The target is a ribonuclease inhibitor from Pseudomonadota.

Target sequence: MTKTLTLEGARIRDIASFYAEVNRVFMAGENWTLGESLDAFEDMLHGGYGAIAGREPVRLVWKDLEASRSALGAEATAAQLRAKLQRPDLFDVARIGRQLDAVERGEGPTYFDTILHILAGHPNIELVAA

Starting antibody Fv, numbered sequentially along each chain: VH: QVQLQESGPGLVKPSETLSLTCTVSGFIIDDDIWHWVRQAPGKGLEWLGVIIGTSVKLYNTPFTSRLTISVDTSKNQFSLKLSSVTAADTAVYYCARKDGNSLDHWGQGTLVTVSS VL: EIVLTQSPDFQSVTPKEKVTITCRASQSVSLRFHWYQQKPDQSPKLLIKHAKTLESGIPSRFSGSGSGTDFTLTINSLEAEDAATYYCQQNDSYIPTFGQGTKLEIK

Predicted structure:
């Protein structure tokens, strides 16, 4: 019997609310909160903590997926990259600037695109759009 | 050098399952993004679905209950199954590769006719 | 969902003339917007990507423009080999959609 986890895409209106939904669904059994980064999200999917145990088969249902794609689209991605450009002490601003330019041309991946690619790297997780 | 070729039965009876395979050469299938698109005779292009890697599968809304896309990495193939077909499913079916944000490589297409 | 509406549906054209095909989106889309050419009994061929960028090997008589909801494909000095059906496509939504197509015929 395959474990089913459901993301309520209607609750996802920006990057912060994406992580709020991830924490609600994946981290409910933990006494700590997952950090708001794609690295943390990917680490969680390895199954060392949270709702996924190891490499067990998981059916991840993403309700209202198109709303989430829109909310995590080019505009949200560009805004996050611009915020990173304000922290040259933490980020390679030349690289981030190139990423921002690519996103603004429609060529670079959006935050949503990156989430899908992360999920695709975990074959035990089957994404179902609903 | 990427080449895609659709294959499968050209005739399917109503209510049965349409089953097609896309054979990919010149690239490893589980490293990329693969689409199915169809075109009814005399009509425009209709996107059916996509597979990203082997496990992320996204389907066009009208087809979510009838469509299955799968990958066989050992044969470098991905497949389409469309259940409960009717005459409205008669079309040329294409497989295509997404490079960046566009569909830059297409198979030659295969006509599937749904008829008694 | 994002609906793309092309104009015209069909046009009979004379070689050497300038041809303009428009595509209007039901809502604003990003530059993840592309044009395809499909000749009879052939598969679609990518022509212009990201609204304006010609795919490698495409003649310079083709150009694309637009943003937001209004996009245009232009063929400057049409040639007989350009007789085909042209489709616009958006990929700004996770579900890509195509315009209904514009068929060009040579007179």
């Amino acid at each position: 019997m395959t474990k089913t986890l459901t993301l309520e895409g209607a609750r996802i209106r920006d990057i912060a609310s994406f992580y709020a939904e991830v924490n609600r669904v994946f981290m409910a059994g933990e006494n700590w909160t997952l950090g708001e980064s794609l690295d943390a999200f990917e680490d969680m999917l390895h199954g060392g903590y949270g709702a996924i145990a190891g490499r067990e088969p998981v059916r991840l249902v993403w309700k209202d997926l198109e709303a989430s794609r829109s909310a995590l689209g080019a505009e949200a991605t560009a805004a996050q990259l611009r915020a990173k450009l304000q922290r040259p002490d933490l980020f390679d601003v030349a690289r981030i600037g190139r990423q921002l330019d690519a996103v603004e041309r429609g060529e670079g991946p959006t935050y949503f695109d990156t989430i899908l690619h992360i999920l695709a790297g975990h074959p035990n997780i089957e994404l179902v759009a609903a | 050098q990427v080449q895609l070729q659709e294959s499968g039965p050209g005739l399917v009876k109503p209510s049965e399952t349409l089953s097609l395979t896309c054979t990919v050469s010149g690239f490893i299938i589980d490293d990329d993004i693969w689409h199915w698109v169809r075109q009814a005779p005399g009509k425009g292009l209709e996107w059916l679905g996509v597979i990203i890697g082997t496990s992320v599968k996204l389907y066009n809304t009208p087809f979510t209950s009838r469509l299955t896309i799968s990958v066989d990495t050992s044969k470098n193939q991905f497949s389409l199954k469309l259940s409960s077909v009717t005459a409205a499913d008669t079309a040329v079916y294409y497989c295509a590769r997404k490079d960046g944000n566009s569909l830059d490589h297409w198979g030659q297409g295969t006509l599937v006719t749904v008829s008694s | 969902e994002i609906v793309l509406t092309q104009s015209p549906d069909f046009q009979s054209v004379t070689p050497k003339e300038k041809v303009t095909i428009t595509c209007r989106a039901s809502q604003s889309v990003s530059l993840r917007f592309h044009w395809y050419q499909q000749k009879p009994d052939q598969s679609p061929k990518l022509l212009i990507k990201h609204a304006k960028t010609l795919e490698s090997g495409i003649p310079s008589r083709f150009s694309g423009s637009g943003s937001g909801t209004d996009f245009t494909l232009t063929i400057n000095s049409l040639e007989a080999e350009d007789a085909a059906t042209y489709y616009c496509q958006q990929n700004d939504s996770y579900i890509p959609t195509f315009g209904q197509g514009t068929k060009l015929e040579i007179k």

All structures and binding effects described here are computed predictions, not laboratory measurements.

Problem 1. With the starting design as the reference, what does VH I52->L + VH S55->N do in CDR-H2?

Solution. Predicted binding is much stronger, and this variant becomes the reference. VH S55 hydrogen-bonds to the target backbone at I125; asparagine also reaches it at L119 and H122, suggesting that an amide suits this exposed main chain. VH L52 keeps target L116 and trades A120 for H117. Either edit could contribute.

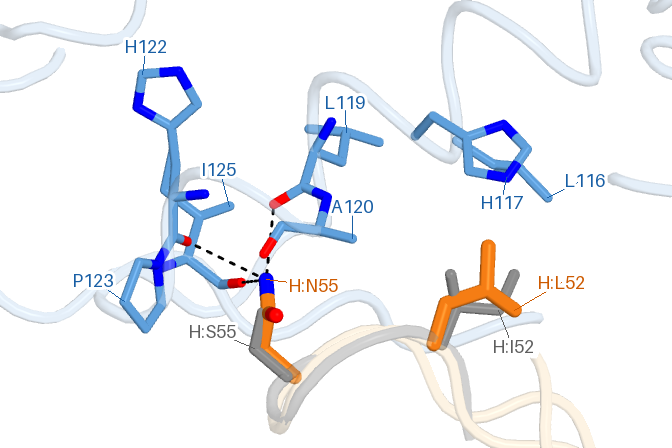
VH I52->L + VH S55->N, with old side chains gray, new ones orange and target residues, including L116, H117 and I125, blue. In every panel, a dashed line is a polar contact in that particular model; the description keeps to bonds found in a majority of the models.

Problem 2. How does VH I33->N + VH N55->Q + VL S93->G fare?

Solution. It is far inferior by the score. No reliable complex emerges, so the new contacts are unknown. VH I33 and VL S93 only graze the target, so one suspect is glutamine, perhaps too long for the hydrogen bonds of VH N55.

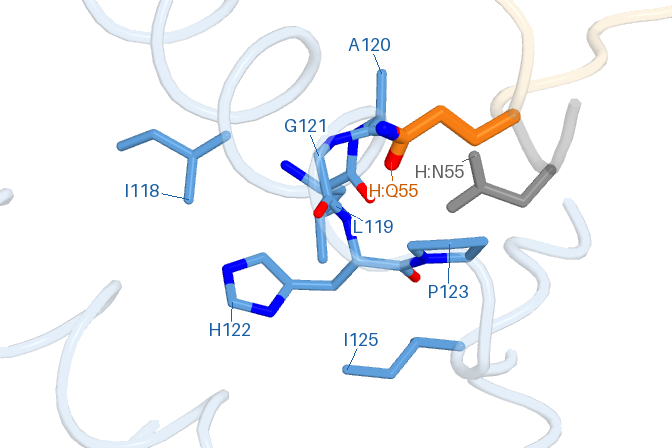
VH N55->Q, overlaid on the reference pose near target L119, H122 and I125.

Problem 3. What follows from VH L52->W + VH N55->S + VL R32->Y?

Solution. Predicted affinity decreases sharply, and the binding mode is uncertain. In the reference, VL R32 of CDR-L1 forms a salt bridge with target D113, which tyrosine cannot reproduce. The bulky tryptophan and shorter serine may also disturb CDR-H2.

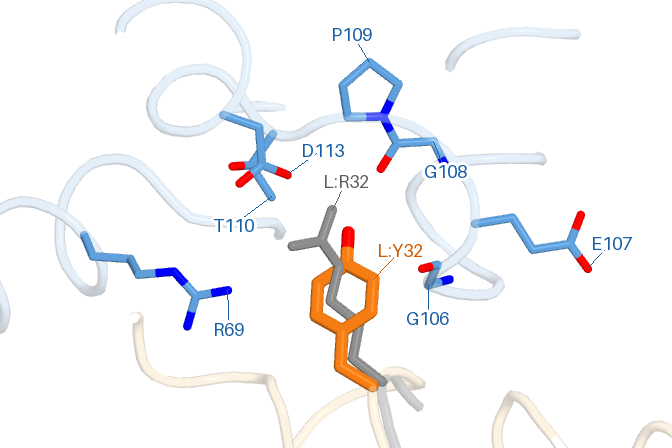
VL R32->Y, overlaid on the reference pose near target G106, G108 and D113.

Problem 4. Where does VH L58->H + VL L31->I + VL D92->G rank?

Solution. It is predicted to weaken binding greatly. Beforehand, VH L58 skirts target L65, L116 and L127, VL L31 rests against target R105, and the VL D92 backbone bonds to target R69. Polar histidine may suit those leucines poorly, but no dependable structure shows this.

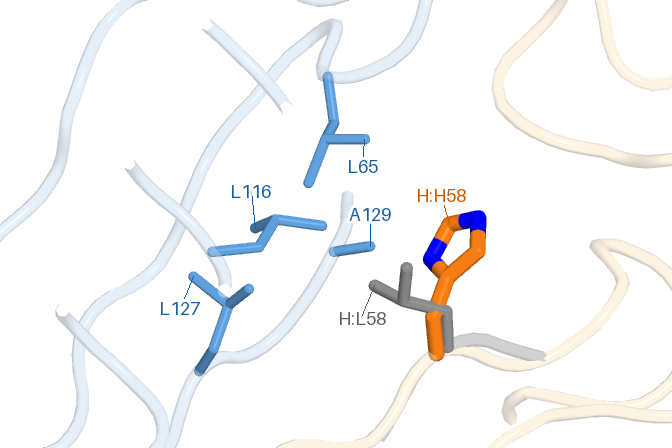
VH L58->H, superimposed on the reference pose beside target L65, L116 and L127.

Problem 5. What happens with the adjacent edits VH T54->K + VH N55->S?

Solution. Predicted binding is much weaker. Serine retains bonds to the target backbone at H122 and I125 but loses the L119 bond and the packing against A120. VH T54 brushes target P123, whereas lysine finds no lasting partner. The thinner network is a plausible cause, though lysine may share the blame.

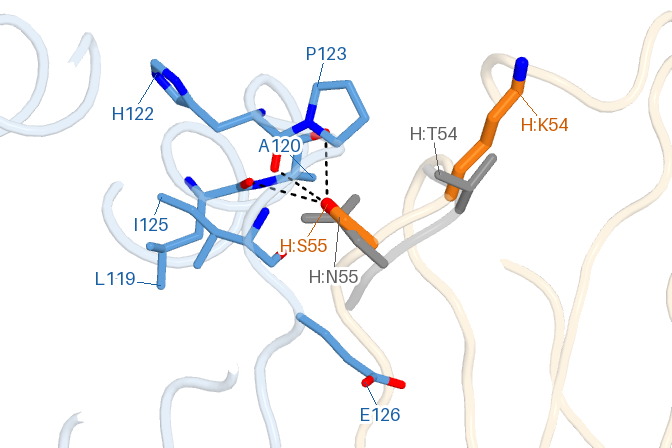
VH T54->K + VH N55->S beside target L119, A120, H122 and P123.

Problem 6. In CDR-L3, what is the effect of VL N91->S + VL D92->E?

Solution. Predicted affinity is about unchanged, so the reference stays. Glutamate adds packing and a salt bridge to the existing backbone bond with target R69, while VL position 91 remains unengaged. Elsewhere, VL S93 gains a bond to target E66 and VL R32 loses one to target G106. Extra contacts need not bring a net gain.

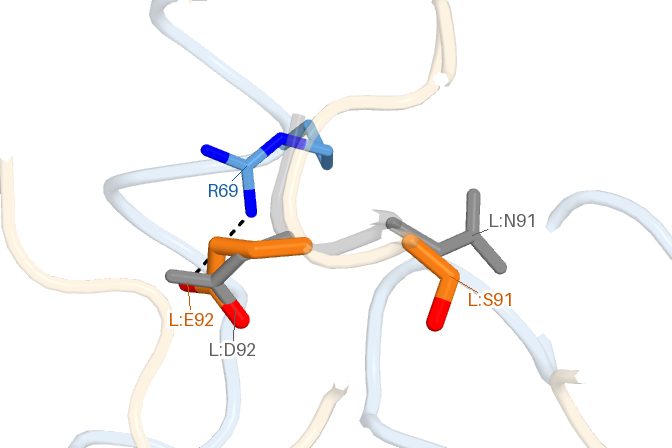
VL N91->S + VL D92->E next to target R69.

Problem 7. How does VH I33->P + VH G53->R + VL S93->D compare?

Solution. This round is predicted to diminish binding severely and yields no trustworthy pose. The original residues lightly touch target H117, A120 and R69, respectively, which explains little. Proline might distort CDR-H1, or arginine might not fit where glycine sits.

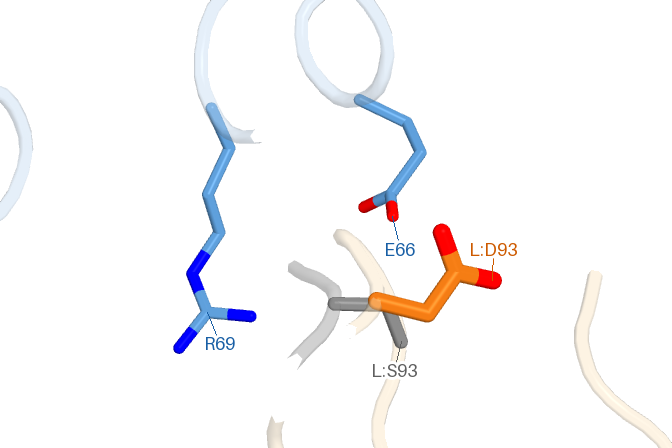
VL S93->D, overlaid on the reference pose near target E66 and R69.

Problem 8. What about VH L58->H + VL Y94->A?

Solution. By the score, the pair is far inferior, and its placement is unresolved. VL Y94 has no stable target contact in the reference, though its ring might support the loop. Histidine also features in round 4, which casts suspicion on it without isolating it.

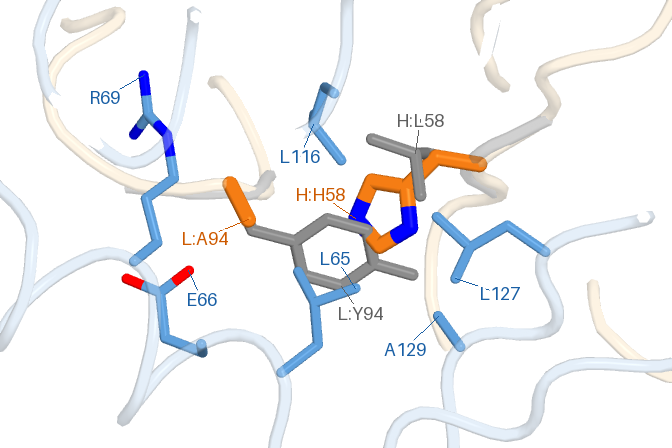
VH L58->H + VL Y94->A, placed on the reference pose near target L65, E66 and L116.

Problem 9. What does VH V56->F + VL S93->E bring?

Solution. Predicted affinity decreases steeply, with no credible docking. VH V56 nestles among target L119, A120 and L127, where a phenyl ring may be too large. Glutamate, replacing a serine that skims target R69, could also matter.

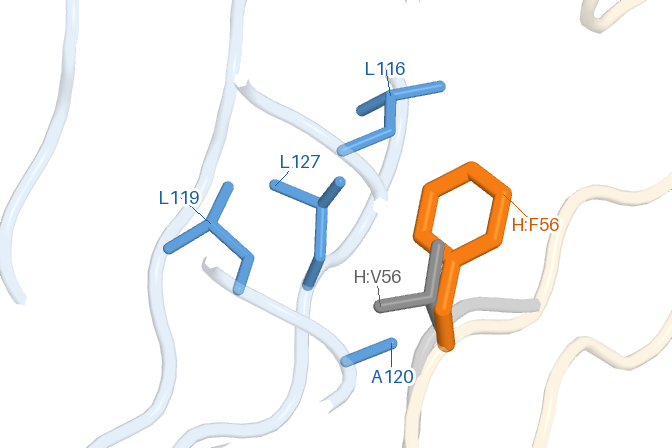
VH V56->F among target L116, L119, A120 and L127.

Problem 10. How do CDR-H1 and CDR-L1 respond to VH I33->T + VL L31->P?

Solution. Predicted binding holds roughly level, and the reference is kept. Threonine gives up a faint contact with target H117, proline lies against target R105 as leucine does, and VL H50 gains a bond to the target G106 backbone. Both edited positions seem fairly tolerant.

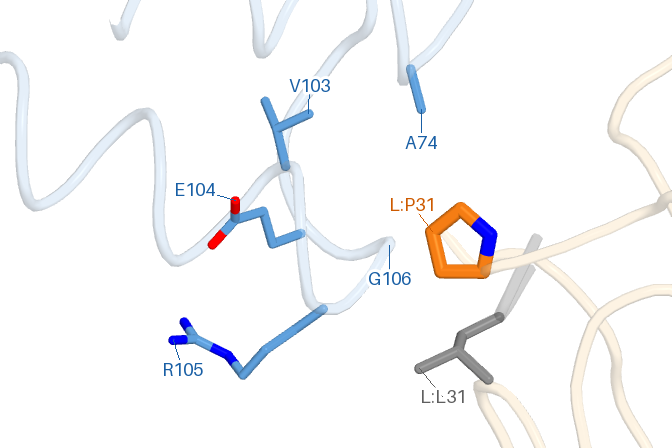
VL L31->P beside target E104, R105 and G106.

Problem 11. What results from VH K98->Q + VL S93->G, in CDR-H3 and CDR-L3?

Solution. The pair is predicted to boost binding greatly, and both edits enter the reference. Where VL S93 only grazes target R69, glycine bonds through its backbone to target D113, although VH N101 loses its bond to target E107. Neither residue at VH position 98 steadily contacts the target. Glycine may let the loop settle differently, but it does not rescue round 2, and removing the lysine charge could help indirectly.

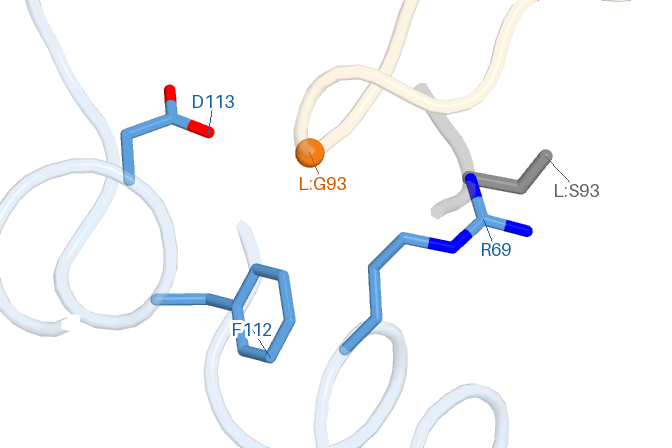
VL S93->G near target R69, F112 and D113, with the old binder overlaid on the new pose.

Problem 12. Against this reference, how does VH N55->Y + VL R32->K perform?

Solution. Predicted binding is far weaker, and no pose is convincing. Tyrosine removes the amide that bonds to the target backbone. Lysine keeps the charge but may not match arginine's combined hold on target D113 and the G108 backbone.

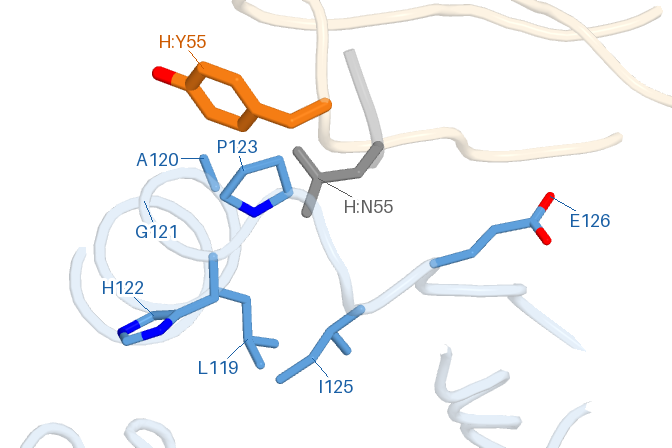
VH N55->Y beside target L119, H122, P123 and I125.

Problem 13. What does VL Q90->E + VL G93->W do?

Solution. It is predicted to weaken binding substantially. Tryptophan lies against target G108, P109 and D113, but glycine's backbone bond disappears, as does VL L31's contact with target R105. VL position 90 loses its slight touch on target R69. The ring may displace the light chain, or the added charge may be unfavorable.

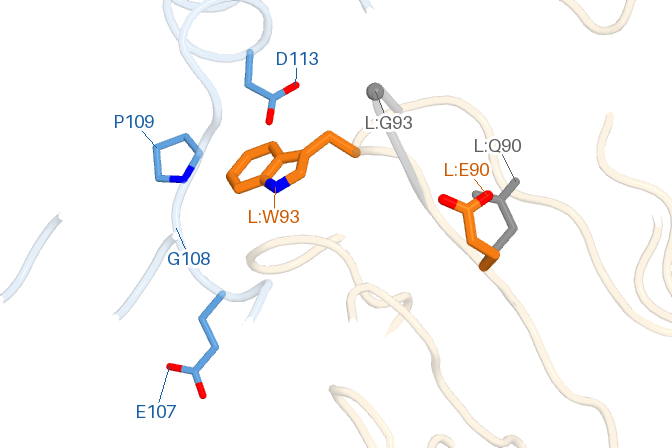
VL Q90->E + VL G93->W near target G108, P109 and D113, with the old binder overlaid on the new pose.

Problem 14. Where does VH L52->E + VL I95->S + VL P96->G land?

Solution. Predicted affinity increases, and all three edits join the reference. VH L52 contacts target L116, whereas glutamate hydrogen-bonds to H117 and packs against H117 and A120. VL position 95 loosens its contact with target R69, and position 96 remains unengaged. Meanwhile, VL D92 and G93 gain contacts with target R69, and VL Y94 bonds to the target H117 backbone. A more flexible CDR-L3 may help outweigh contacts lost by VH N55, VH V56 and VL R32.

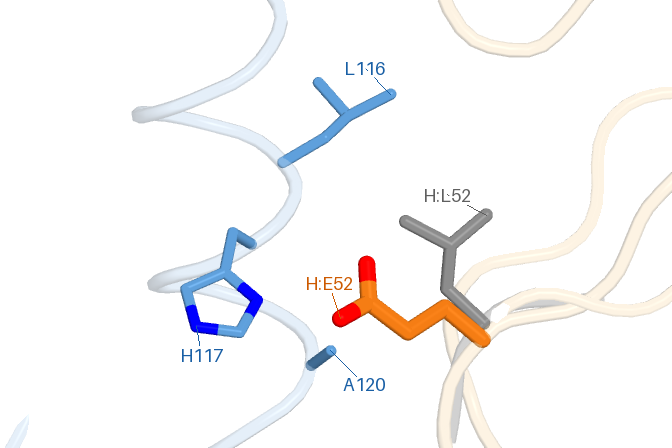
VH L52->E beside target L116, H117 and A120.

Problem 15. What is the outcome of VH E52->L + VL Y94->G?

Solution. Predicted binding is weaker. Leucine packs against target L116, H117 and A120 but forfeits the H117 hydrogen bond. Glycine bonds to target E66, giving up tyrosine's packing on D113 and L116 and its bond to the H117 backbone. VL R32 regains bonds to target G106 and G108, apparently too little to compensate.

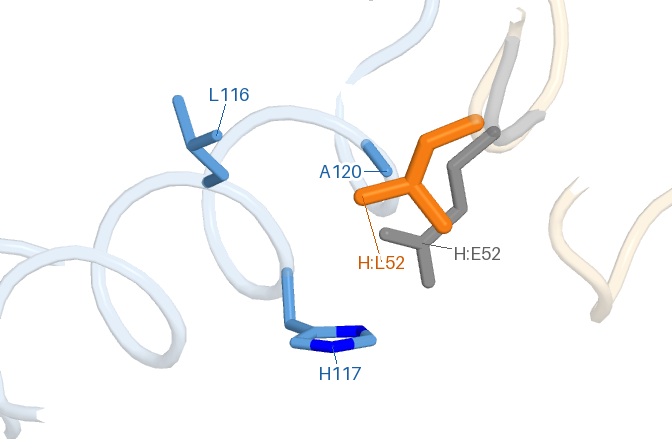
VH E52->L beside target L116, H117 and A120.

Problem 16. How does VH G53->K + VH N55->D turn out?

Solution. It is far inferior by the score, with no settled binding geometry. Aspartate matches asparagine's size, but its side chain cannot donate hydrogen bonds to backbone carbonyls, a likely handicap here. Lysine may also crowd target A120.

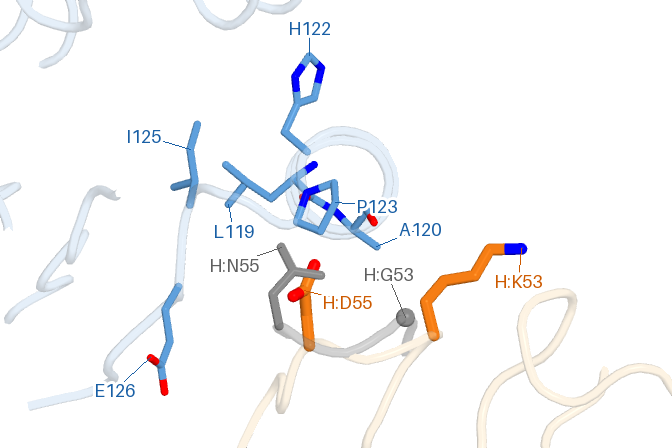
VH G53->K + VH N55->D, overlaid on the reference pose near target L119, A120 and I125.

The best design comes from round 14 and is far superior to the start by the score. It carries VH I52->E + VH S55->N + VH K98->Q + VL S93->G + VL I95->S + VL P96->G, and its interface is modelled with confidence.

Final sequence: VH: QVQLQESGPGLVKPSETLSLTCTVSGFIIDDDIWHWVRQAPGKGLEWLGVIEGTNVKLYNTPFTSRLTISVDTSKNQFSLKLSSVTAADTAVYYCARQDGNSLDHWGQGTLVTVSS VL: EIVLTQSPDFQSVTPKEKVTITCRASQSVSLRFHWYQQKPDQSPKLLIKHAKTLESGIPSRFSGSGSGTDFTLTINSLEAEDAATYYCQQNDGYSGTFGQGTKLEIK

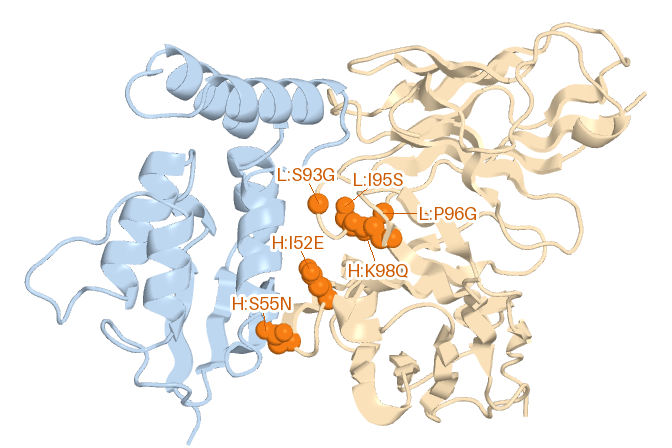
The final complex, with the target pale blue, the binder pale orange and side chains that differ from the start as orange spheres.

Since every round combines edits, preferences at single positions are inferences. In VH, the predictions favor asparagine at 55 to bond with the target backbone at L119, H122 and I125. They also favor modest aliphatic side chains at 56 and 58 against the target's leucines, and a hydrogen-bonding glutamate at 52 facing target H117.

In VL, they favor arginine at 32 for target D113, an acidic residue at 92 for target R69, and tyrosine at 94 against target D113 and L116, with small residues at 93, 95 and 96. They disfavor replacing VH N55 or VL R32, placing histidine at VH 58, and adding bulk at VH 53, VH 56 or VL 93.